# Reading a nanobody interface with a secreted alpha-galactosidase

The target, a secreted alpha-galactosidase from Burkholderiaceae (possibly a single domain of it): MSSCGACSGGQDVGYVGNGDGTSNGTLTINGISVAADGTYSVAIAYVNGDSAPRSAQLSFDGAAPVSVSFPSTGGWGNVSTLTVTGAFRQGSANTLKFANPTGWAPDIDGIGAPAKQ

The starting binder, a nanobody: QVQLQESGGGLVQAGGSLRLSCTVSGRIDINGYMGWFRQAAGKGREFVAAMDLSDGDTYHTDSVKGRFTISKDSAKNTMYLQMNSLKPEDTAVYYCAHHVFILSDGWYRPHVNWGQGTQVTVSS

Predicted complex (target, then binder):
């Protein structure tokens, strides 16, 4: 079941993006644990039921955001994954933030435990 | 998991103020978001305000910006919503919520805990 407030009926807390021009919601996944400083691969489970790609701006531990395109999943009941990379620091205080100041981001269903490169 | 109990709702005249409280029982995580949602009669639940517990950043829906302020008191395990300049359209049941991604099965997945809600009624 999707966890995006724009995508599911009543169980989500946040809305990511600004597709209505007013909400400007963001999502921060925090408490991400890694065993060492370094660059990590992170799988993102997402839903994008639009026919066009949706974008999100991703920030690792508050670093400058990187724009990522999330292709259609073919329906709001379909989850796909894609992988991004970024730097984390040893410990359990790491964050990954998703935003889109100009449109809707995909629904984010989760991220995989980071895998060190 | 946390358990959430709202209080502070009531009947107030337009232009007035209320302060809602959300008391957290059990242990509180410093991860995730604590926030407020509201549901007017016959409507869906809508986002009002939230705080990222890791850094204290706050977010408010546009219709309440400048009027509502979310805050917390960590010593009391309590989240607050200060509601000023209330309007009849703010009438709703207000819910406290905790949203957190929790590692399980190799994935960080979202979990949401809801309070029971507190009624706010703003008369004209």
């Amino acid at each position: 079941m999707s966890s995006c407030g724009a995508c599911s009926g009543g169980q989500d807390v946040g809305y990511v993006g600004n597709g209505d021009g007013t909400s400007n919601g963001t999502l921060t996944i925090n408490g991400i644990s890694v065993a060492a400083d370094g660059t990590y691969s992170v799988a993102i489970a997402y839903v994008n039921g639009d026919s066009a790609p949706r974008s999100a701006q991703l920030s690792f531990d508050g670093a400058a955001p990187v724009s990522v395109s999330f292709p259609s999943t073919g329906g709001w009941g379909n989850v796909s994954t894609l992988t991004v990379t970024g730097a984390f620091r040893q410990g359990s205080a790491n964050t990954l933030k998703f935003a889109n100041p100009t449109g809707w981001a995909p629904d984010i269903d989760g991220i995989g435990a980071p895998a060190k490169q | 998991q946390v358990q959430l109990q709202e209080s502070g709702g009531g009947l107030v005249q337009a232009g007035g103020s209320l302060r809602l409280s959300c008391t957290v029982s059990g242990r509180i995580d410093i991860n995730g978001y604590m926030g407020w949602f509201r549901q007017a009669a016959g409507k869906g639940r809508e986002f009002v305000a939230a705080m990222d517990l890791s850094d204290g950043d706050t977010y408010h829906t546009d219709s309440v910006k400048g009027r509502f302020t979310i805050s917390k008191d960590s010593a009391k395990n309590t989240m607050y919503l200060q509601m000023n300049s209330l309007k009849p359209e703010d009438t709703a049941v207000y819910y406290c919520a905790h949203h957190v991604f929790i590692l399980s099965d190799g994935w960080y997945r979202p979990h949401v805990n809801w309070g029971q809600g507190t009624q706010v009624t703003v008369s004209s």

The site consists mainly of target strands, including T26 to I32 and I108 to G112, with neighbouring loops. All three binder CDR loops reach it. Numbering runs sequentially along each chain and follows no antibody scheme. Every structure and binding effect here is computed rather than measured, and may be mistaken.

Each mutant is made from, and compared with, the parent sequence, meaning the best design so far.

## The CDR loops and target residues T26 to N30

The first mutant combines D to L at position 52 with D to E at position 105. Binder D52, in CDR2, grazes target T28 and N30, while D105, in CDR3, has no lasting contact. Does this mutant bind less well than the parent sequence?

Prediction: No, it binds better, and both replacements are kept. L52 rests against target T28, while E105 stays free. Leucine may suit the threonine's methyl group better than a charge does, but neither replacement is tested alone.

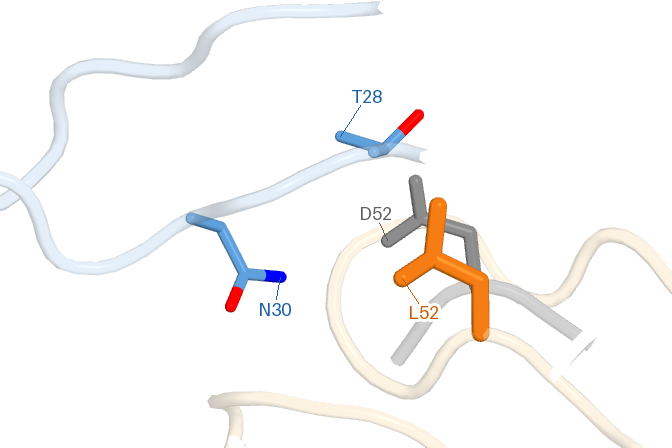
D to L at position 52 beside target T28 and N30, with the old side chain gray, the new one orange and target residues blue. Each close-up shows one of several predicted models, with close polar atoms joined by dashes; only those that persist from model to model count as bonds in the text.

Binder F101, in CDR3, lies against target L27, I29 and G110. What does F to L at position 101 do to affinity?

Prediction: Affinity decreases sharply. Leucine retains only target I29, so it probably covers too little of this nonpolar patch.

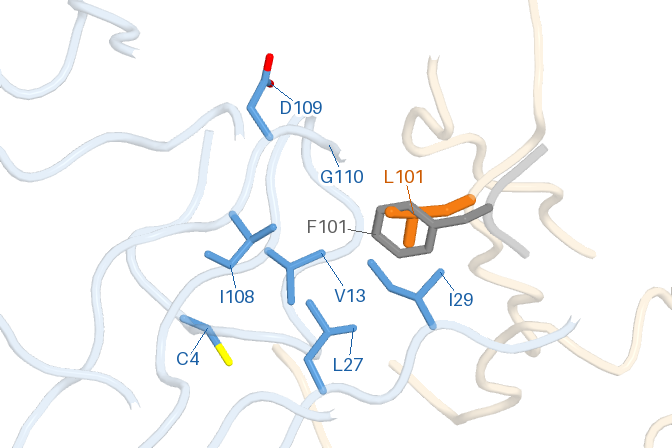
F to L at position 101, with target L27, I29 and G110.

Binder Y33, in CDR1, hydrogen-bonds to the backbone of target T28. Would you rate Y to N at position 33 as positive, negative or null for affinity?

Prediction: Negative, most likely. Asparagine only brushes T28, the binder shifts, and binder S54 loses its hydrogen bond to target N30. The shorter side chain probably cannot reach as the tyrosine does.

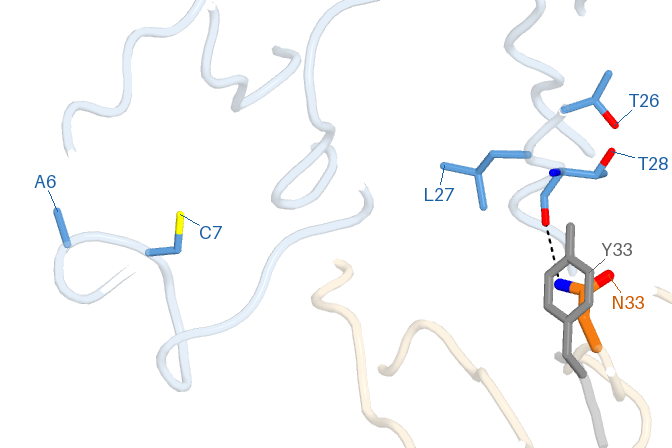
Y to N at position 33, with target T26, L27 and T28.

How would you characterise the impact on the bound state of Y to F at position 33, replacing the same partner of target T28?

Prediction: The bound state is strongly destabilised. Phenylalanine makes no lasting contact. The binder moves, its F47 meeting target M1 while its L52 contact and S54 bond disappear. Together, the two replacements suggest that this position needs both tyrosine's hydroxyl and its reach.

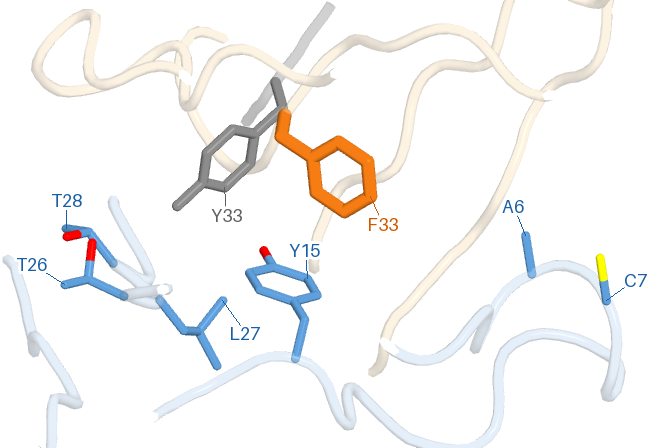
Y to F at position 33, with target T26, L27 and T28.

Return to the binder ring that covers target L27, I29 and G110. Would F to I at position 101 be a gain or a loss for binding?

Prediction: A loss. Isoleucine holds only I29. The binder repositions, forming hydrogen bonds from its N31 to target N30 and its Y33 to target G5, but losing the Y33 and L52 contacts with target T28 and the S54 bond. Again, an aliphatic side chain seems a poor substitute for the broad ring.

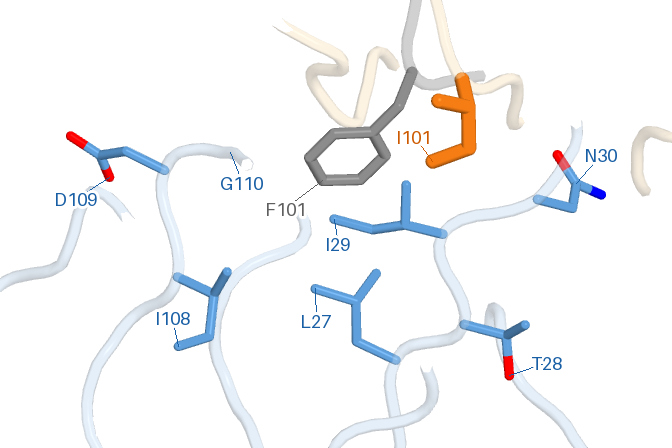
F to I at position 101, with target L27, I29 and G110.

Binder S104, in CDR3, has no consistent contact with the target. Does the mutant with S to I at position 104 bind less well than the parent sequence?

Prediction: No, it binds better, and I104 is carried forward. Isoleucine finds no consistent partner either, so the contacts do not explain the gain.

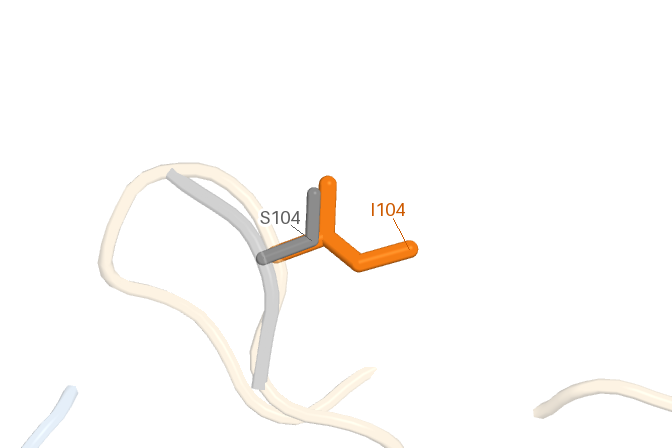
S to I at position 104, with no target residue near enough to draw.

Target N30 has hydrogen bonds with the backbone of binder G32, in CDR1, and with binder S54, in CDR2. How does affinity respond to G to S at position 32 together with S to T at position 54?

Prediction: Affinity decreases greatly. S32 merely skims target N30, T54 disengages, and binder L52 leaves target T28. Extra bulk may disturb a close fit, though either replacement could be responsible.

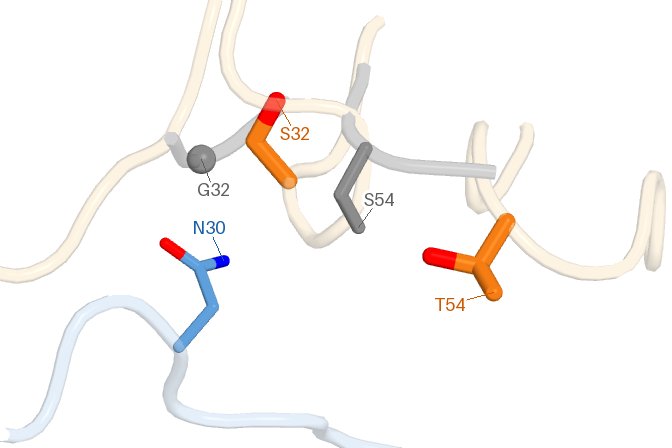
G to S at position 32 and S to T at position 54, with target N30.

In the parent sequence, binder Y59 of CDR2 lightly touches target T26. Is Y to H at position 59 positive, negative or null for affinity?

Prediction: Null, most likely, so Y59 stays. Histidine touches T26 just as lightly, suggesting that little depends on this contact.

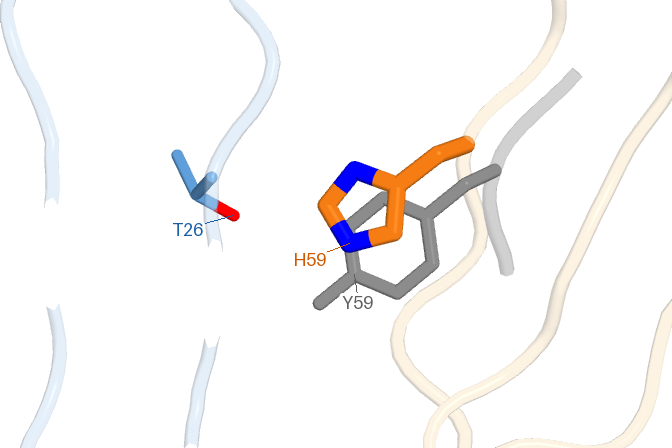
Y to H at position 59, with target T26.

Consider binder G32 again, with its backbone bond to target N30. What does G to P at position 32 do to the bound state?

Prediction: It is greatly destabilised. Proline makes no lasting contact, and the binder's L52 contact and S54 bond are lost, although its P110 gains target D12. Proline lacks a backbone NH and restricts the chain, so it may prevent a geometry that glycine allows.

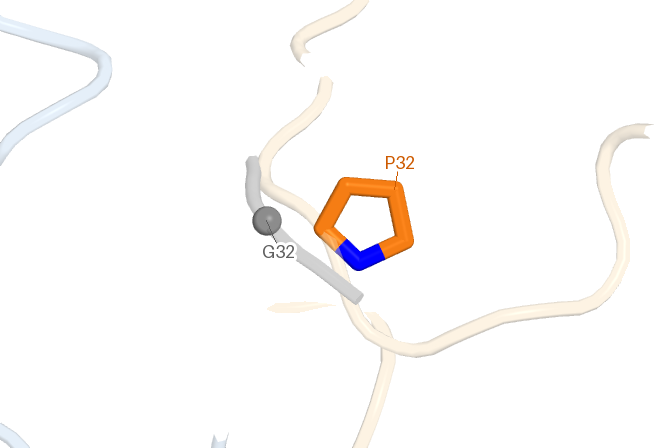
G to P at position 32, with the old binder laid onto the new pose and no target residue near enough to draw.

Now pair G to I at position 32 with R to Q at position 109. The glycine bonds to target N30, while the CDR3 arginine grazes target A45, D109 and G110. Is this a gain or a loss for binding?

Prediction: A large loss. Binder I32 has no stable partner, and Q109 grazes only target D109. Binder Y33, L52 and S54 lose their holds on target T28 and N30. The earlier mutants cast suspicion on position 32, but this pair cannot isolate it.

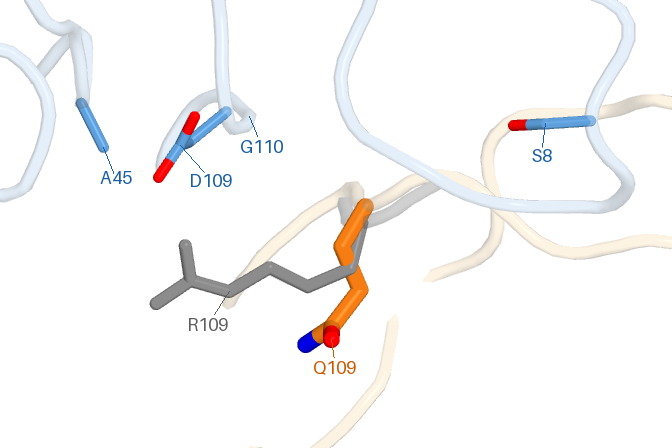
R to Q at position 109, with target A45, D109 and G110.

## CDR3 and the target strand around I111

Binder G106 and Y108 make backbone-to-backbone hydrogen bonds with target A113 and I111, respectively. The tyrosine also nestles against target I32, I111 and A113 and bonds to the backbone of target S33. Does a mutant with G to S at position 106 and Y to W at position 108 bind less well?

Prediction: Yes, far less well. Both backbone pairings survive, but tryptophan trades target A113 for G31 and loses the S33 bond. Binder Y33 and Y59 gain bonds to target T26, while binder S54 loses its own to target N30. The missing hydroxyl may matter, but so may the serine.

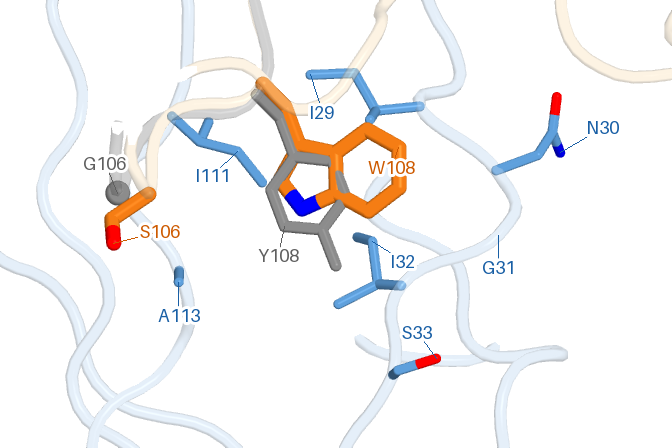
Y to W at position 108 and G to S at position 106, with target I32, S33, I111 and A113.

Binder P110 sits in glancing contact with target G10 and D109. What is the effect on affinity of P to D at position 110?

Prediction: Affinity decreases steeply. Aspartate brushes target G10 and Q11, and binder F101 loses target G110. Proline may brace the loop, or the new charge may be unwelcome near target D109.

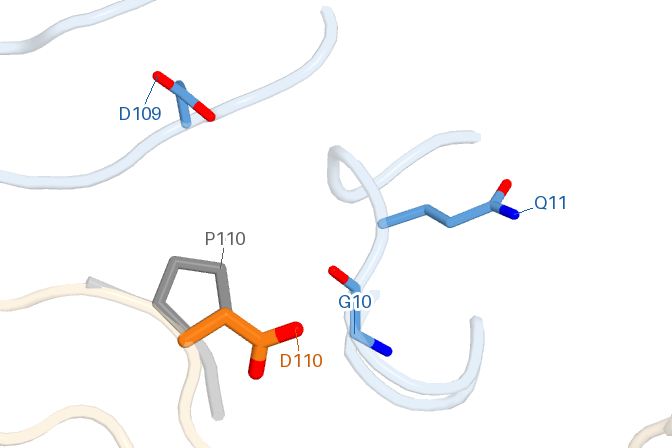
P to D at position 110, with target G10, Q11 and D109.

Recall that binder Y108 engages target I32, S33, I111 and A113. Is Y to S at position 108 positive, negative or null for affinity?

Prediction: Strongly negative, most likely. No reliable bound arrangement emerges, so new contacts cannot be described. Serine presumably offers neither the ring's surface nor a hydroxyl at the same distance.

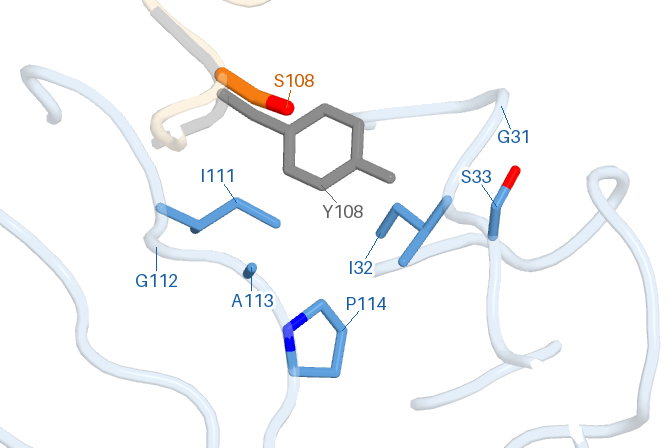
Y to S at position 108, with target I32, S33, I111 and A113.

Binder R109 has only faint contact with target A45, D109 and G110. How does R to E at position 109 affect the bound state?

Prediction: The bound state is stabilised, and E109 joins the parent sequence. Glutamate only grazes target D109, but the binder shifts so that its Y33, Y59 and framework F47 settle against target V16. This aromatic cover for a nonpolar side chain may explain a gain that charge pairing alone would not suggest.

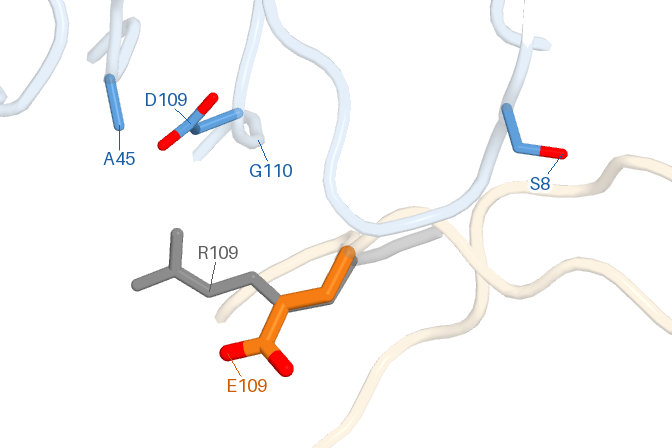
R to E at position 109, with target A45, D109 and G110.

Binder W107 spreads across target A43, A45, G110, I111 and G112. Would W to R at position 107 be a gain or a loss for binding?

Prediction: A loss. Arginine only skims target I111, G112 and A113, and the binder slides off target V16 towards A6 and C7. A surface rich in alanine and glycine probably suits a flat ring better than a flexible, charged chain.

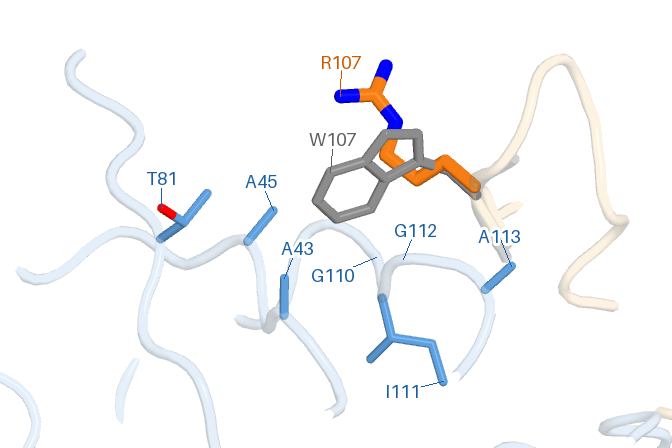
W to R at position 107, with target A43, A45 and G110 to A113.

## The base of CDR3

Binder H99 just reaches target G14 and L27. Does the mutant with H to F at position 99 bind less well than the parent sequence?

Prediction: Yes, far less well, and the binder cannot be placed with confidence. Histidine's size or polarity may matter, but its sparse contacts leave the reason open.

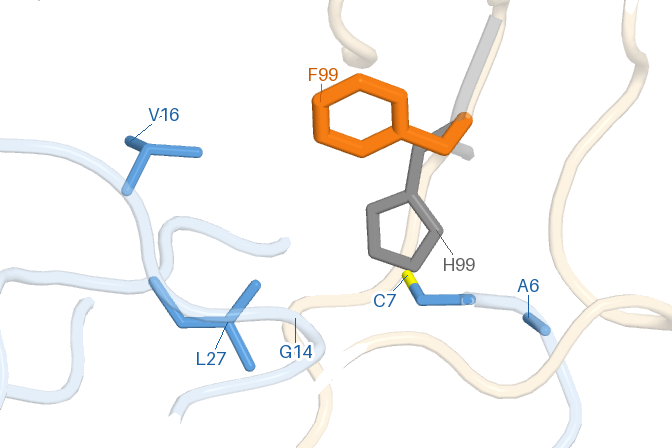
H to F at position 99, with the mutant laid onto the earlier design's pose beside target G14, V16 and L27.

## The whole interface

The best design carries L52, I104, E105 and E109. It is predicted to bind far better than the starting nanobody, and its interface is modelled with confidence.

Its sequence: QVQLQESGGGLVQAGGSLRLSCTVSGRIDINGYMGWFRQAAGKGREFVAAMLLSDGDTYHTDSVKGRFTISKDSAKNTMYLQMNSLKPEDTAVYYCAHHVFILIEGWYEPHVNWGQGTQVTVSS

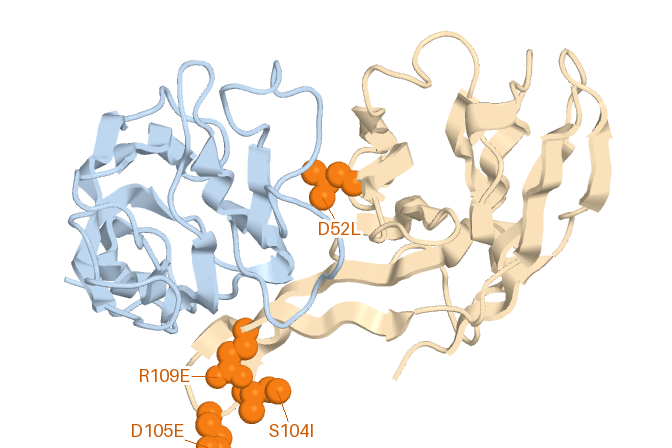
The final complex, with the target pale blue, the binder pale orange and side chains that differ from the start as orange spheres.

The predictions favor three aromatic CDR3 residues on the target's strands: F101 over target L27, I29 and G110, W107 across the alanine and glycine surface, and Y108 against target I32, I111 and A113, with a bond to S33. Backbone pairing through binder positions 106 and 108 accompanies them.

Around target T28 and N30, they favor tyrosine at binder position 33 and glycine at 32, with nonpolar L52 and small, polar S54 alongside. They also favor binder I104, for unexplained reasons, and E109, which comes with aromatic packing around target V16.

The replacements to avoid, on these predictions, are those that remove the CDR3 rings, strip the hydroxyl from binder Y33 or add a side chain at position 32. Binder H99 and P110 are also worth keeping, although they hardly meet the target.